User: The target is a NifB/NifX family molybdenum-iron cluster-binding protein from Geomonas.

Target sequence: MELRVALASSDGIVVDQHFGRATRFSIYRLTDGGWEHLEDRDNIPACAGQEHADGMLEQTAEVISDCRGVAVARIGVTAMDVLLARRIFPFVLELPVGEALQVLQKSKLIHRAIKS

Starting minibinder: MTKKEVIEYIKEKLRELYDKRDELSYEEQKEIIKKLKDEFSKIADNEYEKAGLEVFEHIFSEKSKNRNNKELFELYLEYIEDWFDIGEELQ

Predicted starting complex, target first:
Amino acid sequence: MELRVALASSDGIVVDQHFGRATRFSIYRLTDGGWEHLEDRDNIPACAGQEHADGMLEQTAEVISDCRGVAVARIGVTAMDVLLARRIFPFVLELPVGEALQVLQKSKLIHRAIKS
Amino acid sequence: MTKKEVIEYIKEKLRELYDKRDELSYEEQKEIIKKLKDEFSKIADNEYEKAGLEVFEHIFSEKSKNRNNKELFELYLEYIEDWFDIGEELQ
Repeated sequence: MELRVALASSDGIVVDQHFGRATRFSIYRLTDGGWEHLEDRDNIPACAGQEHADGMLEQTAEVISDCRGVAVARIGVTAMDVLLARRIFPFVLELPVGEALQVLQKSKLIHRAIKS
Repeated sequence: MTKKEVIEYIKEKLRELYDKRDELSYEEQKEIIKKLKDEFSKIADNEYEKAGLEVFEHIFSEKSKNRNNKELFELYLEYIEDWFDIGEELQ
């Protein structure tokens, strides 16, 4: 399967969203020529207010379940647990999308096959 | 100590803490983690490495559901190592 990553970005330009409040993910795949944008996926945030329910965070993780990495501006303990259990690795990278992708490309972990 | 040696030291201490996590109070675990974060802060050279200091606490958090999952703990250590390797490449 190809390597895919998600970026929590409200505008597709900057990684600017907390995982639990993310409204949109930009999905990229890695090719021989570099990163290729696949699509943007809308999300109804797990926390539209002040509560973080595990079931709501699971729904957000499902939106990016085909990705091995996700760049976010912030992430909490509960969301970290949800993602790691799915072998999706979060990176705290509040950066322009292009720069975040260059950092993600350096990760040896997201390039490896991960068994559950 | 090199950065790689400090990272290996931290990983070893996290494994020791994991093995003894049920023998220590939550406050004792937090104090050990604080000391490890202080050790790492001496070698963190950029904002990406500094942002990752919060990662050390997640598996040991009182709220963590993965607290007793050894496979995920070992994966977490690989994740910490990967994070530092990335930070080194950013210099």

All structures and binding outcomes here are predicted from modeled complexes, not measured.

What does I86W/E89G do to the binder?

Reply: It is predicted to weaken binding greatly. In binder helix 4, Ile86 lies against target Phe91, Lys106 and Ser107, and Glu89 against Lys106. The mutant cannot be placed reliably; tryptophan may crowd the site, or glycine loosen the helix.

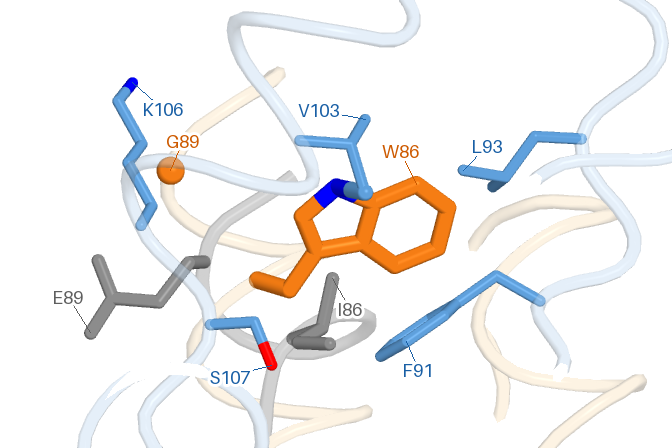
I86W/E89G near target Phe91, Lys106 and Ser107, with old side chains gray, new ones orange and target residues blue. The close-ups each come from a single predicted structure, whose polar contacts are dashed; the text counts only contacts that most of the models share.

User: And K63I/Y79S?

Reply: This design is far inferior by the score, and its placement is uncertain. Binder loop residue Lys63 only grazes target Asp81, whereas Tyr79 in helix 4 covers target Met80, Phe89, Pro90, Phe91 and Leu109. Serine cannot fill that space, but neither mutation is tested alone.

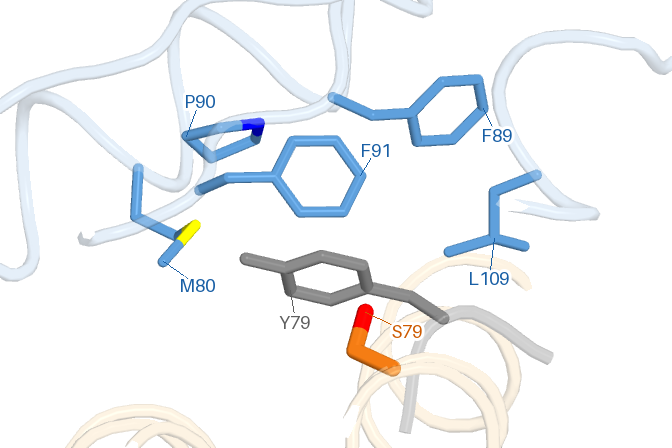
Y79S beside target Met80, Phe89, Pro90 and Phe91.

User: What about L72F/E89Q?

Reply: Predicted binding is essentially unchanged, so the starting binder remains the working design. In helix 4, the larger Phe72 adds target Asp81 and Ala85 to leucine's contact with Leu84, while Gln89 still meets target Lys106.

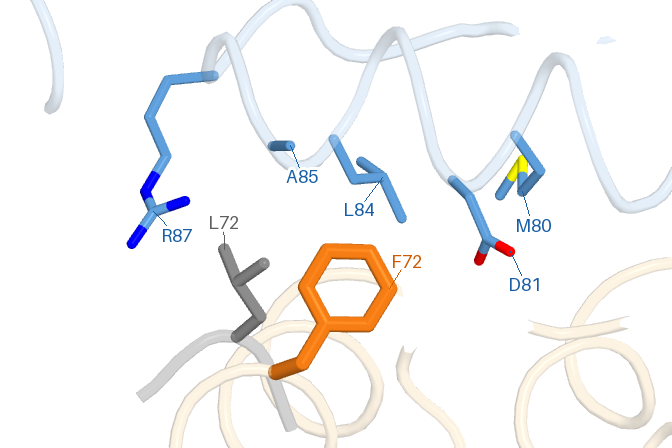
L72F beside target Asp81, Leu84 and Ala85.

User: How does E47K/H58L fare?

Reply: It is predicted to strengthen binding and becomes the working design. In binder helix 3, Leu58 meets target Val77 and Met80 as histidine does, and may suit these nonpolar neighbors better. Position 47 has no lasting target contact either way, though it could contribute.

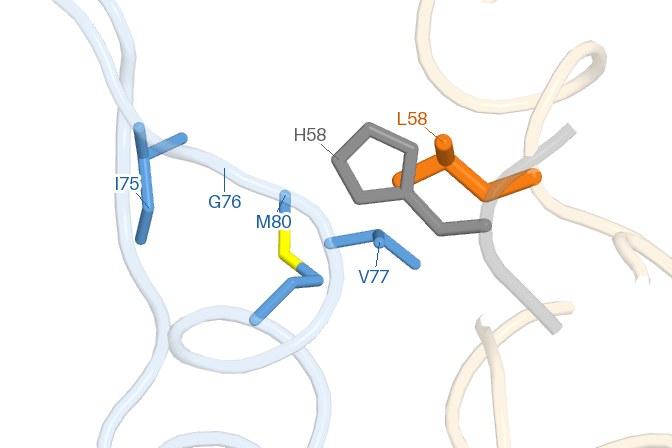
H58L beside target Val77 and Met80.

User: Next is E78G/Y79R/W83R/E89P.

Reply: By the model, it is much less likely to bind. Binder Gly78 loses the salt bridge to target Arg112, arginines at 79 and 83 give up most contact with target Phe91, and Pro89 leaves target Lys106. Charge suits this hydrophobic surface poorly, and glycine and proline may disrupt helix 4.

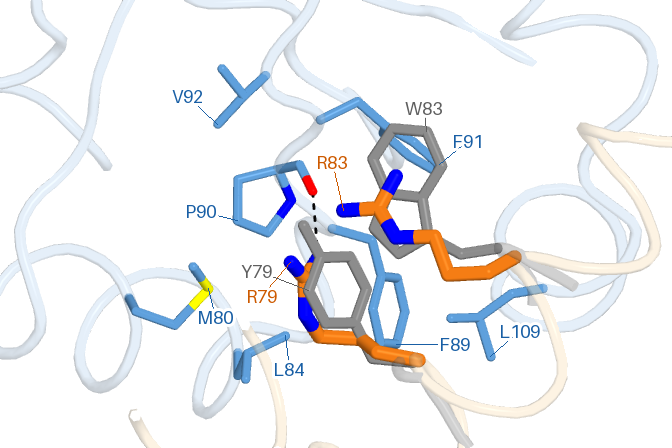
Y79R/W83R near target Met80, Pro90 and Phe91.

User: What happens with D85E/E89R?

Reply: The design is inferior by the score. In helix 4, Glu85 gains a salt bridge to target Lys108, and Arg89 hydrogen-bonds to the target's Lys106 backbone. However, Arg89 also brings positive charge near Lys108, which may offset those gains.

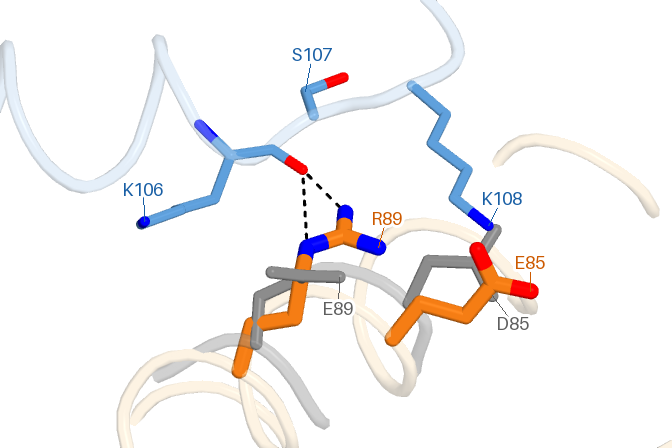
D85E/E89R beside target Lys106 and Lys108.

User: And F40Y/Y79S/E89S/L90Y?

Reply: This one is superior by the score and becomes the working design. Binder Ser79 loses tyrosine's broad contact and its hydrogen bond to the target's Pro90 backbone, while binder Leu75 gains target Leu84 and Arg87. Ser89 only brushes target Lys106, Tyr90 keeps Lys106 but loses Val103, and position 40 in helix 2 stays off the interface. The contacts do not explain the gain, but Tyr79 is evidently dispensable here.

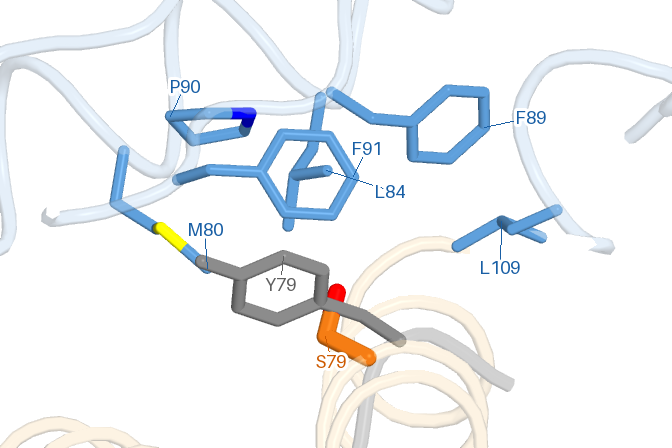
Y79S near target Met80, Leu84 and Leu109.

User: What about K63Q/L75E/D85W/Y90R?

Reply: Predicted binding is much weaker, and the binder shifts. Its Leu75 rests against target Leu84, Arg87 and Phe89, a largely nonpolar patch where glutamate makes little contact. Binder Gln63 stays marginal, Trp85 moves from target Lys108 to Lys106, and Arg90 trades Lys106 for a salt bridge to target Glu99.

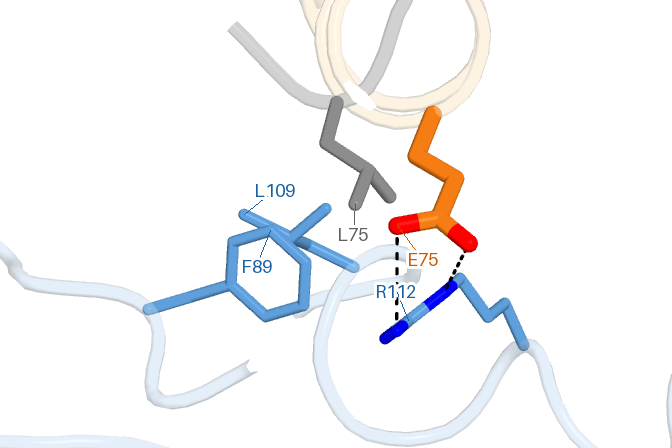
L75E near target Phe89, Leu109 and Arg112, with the old binder overlaid on the new pose.

User: How does D82Y/Y90H do?

Reply: It is far less likely to bind, by the model. Binder Asp82 in helix 4 hydrogen-bonds to target Ser107 and the backbone of Lys108 and Leu109. Tyrosine reaches target Phe89 and Phe91 but forfeits those bonds, a plausible cost. Binder His90 swaps target Lys106 for Val103.

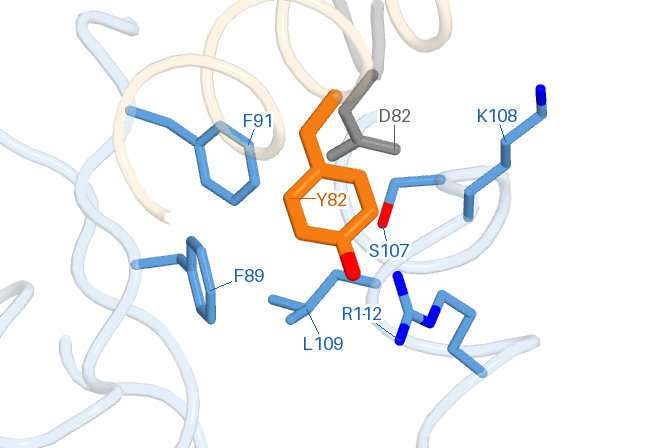
D82Y beside target Ser107, Lys108 and Leu109.

User: And Y18K/V55Y/E78M?

Reply: The model predicts weaker binding. In binder helix 3, Tyr55 reaches target Met80 and Val92, which valine does not, and hydrogen-bonds to the Pro90 and Val92 backbone. Binder Met78 keeps target Leu109 and adds Ile114 but loses the Arg112 salt bridge. Position 18 in helix 1 is off the interface, so any effect there would be indirect.

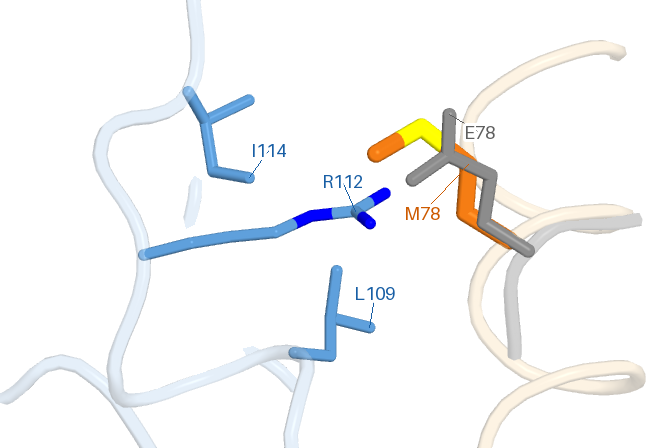
E78M near target Leu109, Arg112 and Ile114.

User: What does K63L/W83F do?

Reply: It is predicted to weaken binding sharply. Binder Trp83 spans target Phe91 and Leu93; the smaller phenylalanine keeps Leu93 and meets Val103 but leaves Phe91 as the binder shifts. Binder Leu63 loses lysine's faint contact with target Asp81. Either mutation could be responsible.

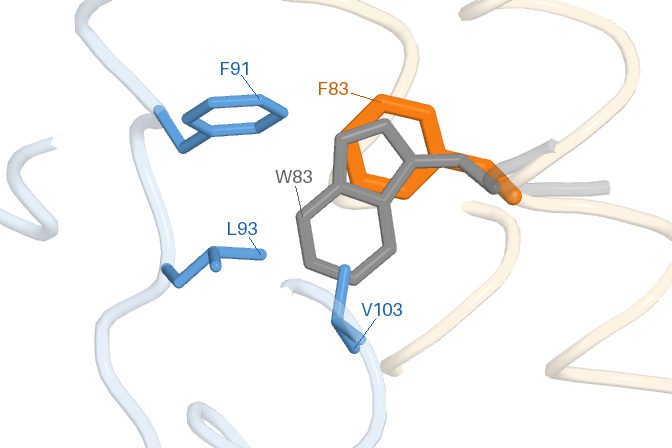
W83F near target Phe91, Leu93 and Val103, with the old binder overlaid on the new pose.

User: Next is S64N/E78L.

Reply: By the score, it is far inferior. Binder loop residue 64 stays peripheral, near target Asp81. Leu78 still touches target Leu109 and Arg112 but cannot form a salt bridge, and binder Leu75 loses target Leu84 and Arg87, suggesting that helix 4 sits less snugly.

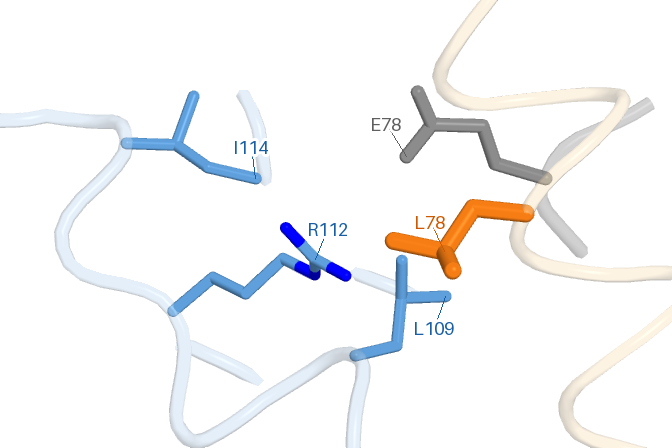
E78L beside target Leu109 and Arg112.

User: What about Y48V/E54W/S79Y?

Reply: Binding is much less likely, by the model. Binder Tyr79 regains its broad contacts. In helix 3, Val48 still meets target Val103, and Trp54 reaches Ile75, Met80 and Val92, far more than glutamate does. But binder Asp82 loses its bond to the target's Leu109 backbone, so the added bulk may disturb the fit.

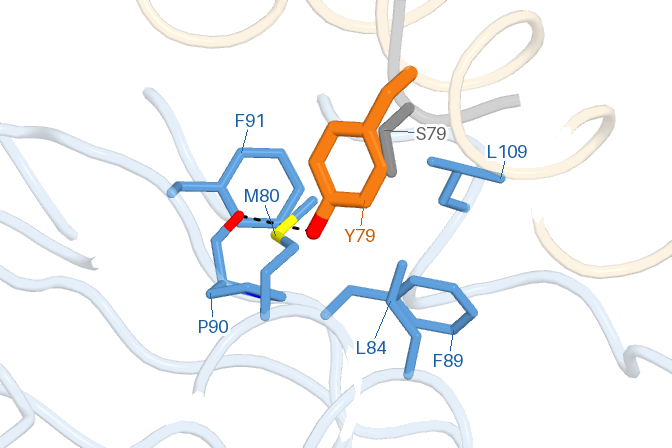
S79Y beside target Met80, Phe89, Pro90 and Phe91.

User: And Y48V/E54Y/D82N/Y90F?

Reply: Predicted binding weakens greatly. Binder Asn82 keeps the bond to target Ser107 but loses both backbone bonds, probably because its amide accepts hydrogen bonds less well than a carboxylate. Binder Val48 nearly loses target Val103, while Tyr54 gains target Met80 and Pro90, and Phe90 adds Val103.

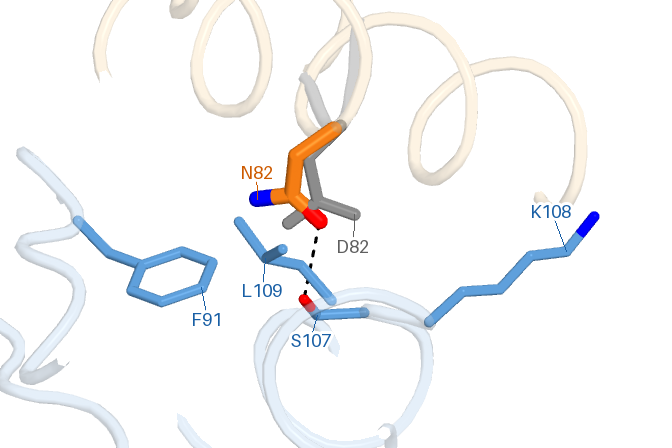
D82N beside target Ser107, Lys108 and Leu109.

User: How about K65E/L72P/L75I/D85I?

Reply: This design is far inferior by the score, and its position shifts. Binder Glu65 keeps its backbone bond to target Asp81 but puts like charges together. Pro72 loses Asp81 and may distort helix 4, Ile75 loses target Leu84 and Arg87, and Ile85 moves from target Lys108 to Lys106.

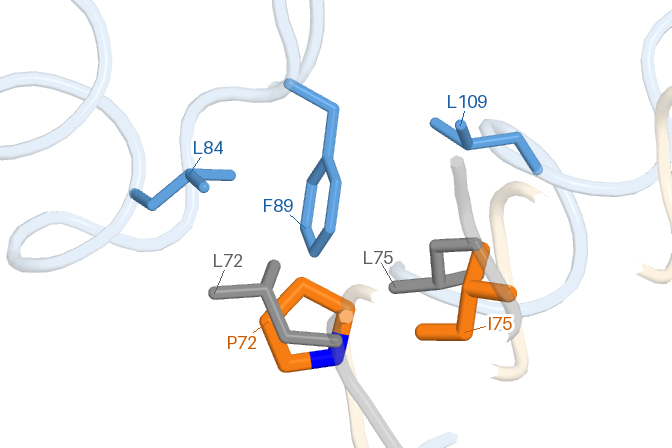
L72P/L75I near target Leu84, Phe89 and Leu109, with the old binder overlaid on the new pose.

User: And G52V/V55Y/E78M?

Reply: It is predicted to strengthen binding and becomes the working design. Binder Tyr55 again meets target Met80 and Val92 and bonds to the Pro90 and Val92 backbone, while Met78 touches target Leu109 without a salt bridge. The contrast with Y18K/V55Y/E78M points to keeping Tyr18, adding Val52, or both. Val52 has no lasting target contact, but may steady helix 3 better than flexible glycine.

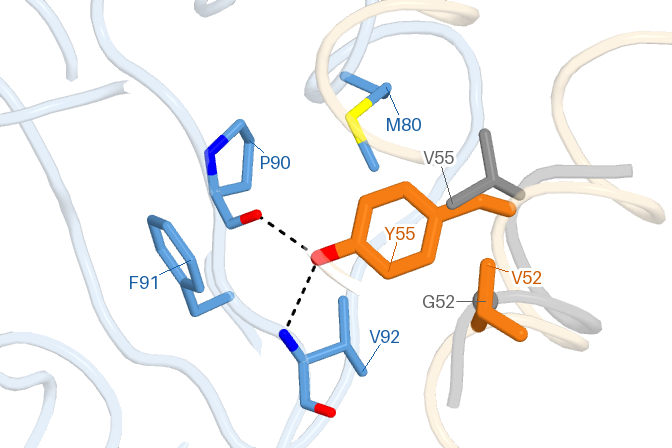
G52V/V55Y near target Met80, Pro90 and Val92.

User: Which design is best overall?

Reply: That last one, carrying F40Y/E47K/G52V/V55Y/H58L/E78M/Y79S/E89S/L90Y. It is far superior to the start by the score, with a confidently modeled interface.

Final sequence: MTKKEVIEYIKEKLRELYDKRDELSYEEQKEIIKKLKDEYSKIADNKYEKAVLEYFELIFSEKSKNRNNKELFELYLMSIEDWFDIGESYQ

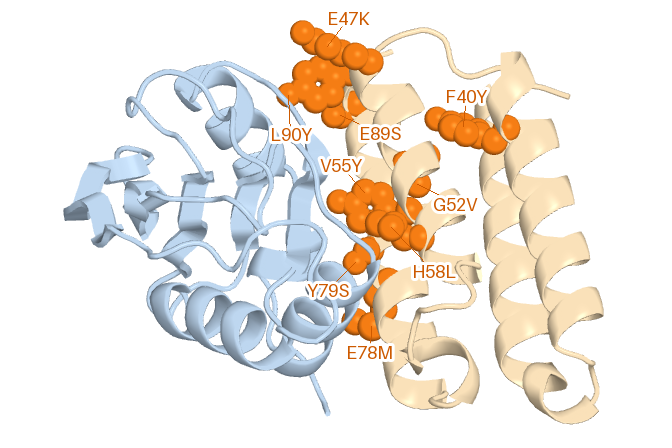
The final complex, with the target pale blue, the binder pale orange and side chains that differ from the start as orange spheres.

User: What does this target want from a binder?

Reply: The predictions favor hydrophobic coverage with a few well-placed hydrogen bonds, though grouped mutations leave individual credit uncertain. In binder helix 3, they favor Leu58 against target Val77 and Met80, Tyr55 along the backbone of target Pro90 and Val92, and Tyr48 against target Leu95 and Val103.

In helix 4, they favor Leu72 and Leu75 around target Leu84, Trp83 and Ile86 over target Phe91, and the Asp82 carboxylate at the target's Ser107–Leu109 stretch. Binder Ser64, Lys65 and Tyr76 supply hydrogen bonds to target Asp81. Serine at binder position 79 and methionine at 78 are acceptable in the right context.

The predictions argue against replacing binder Asp82, putting charge on the nonpolar patches, placing like charges near target Asp81 or Lys108, and introducing glycine or proline into helix 4. Extra contacts alone do not ensure stronger predicted binding.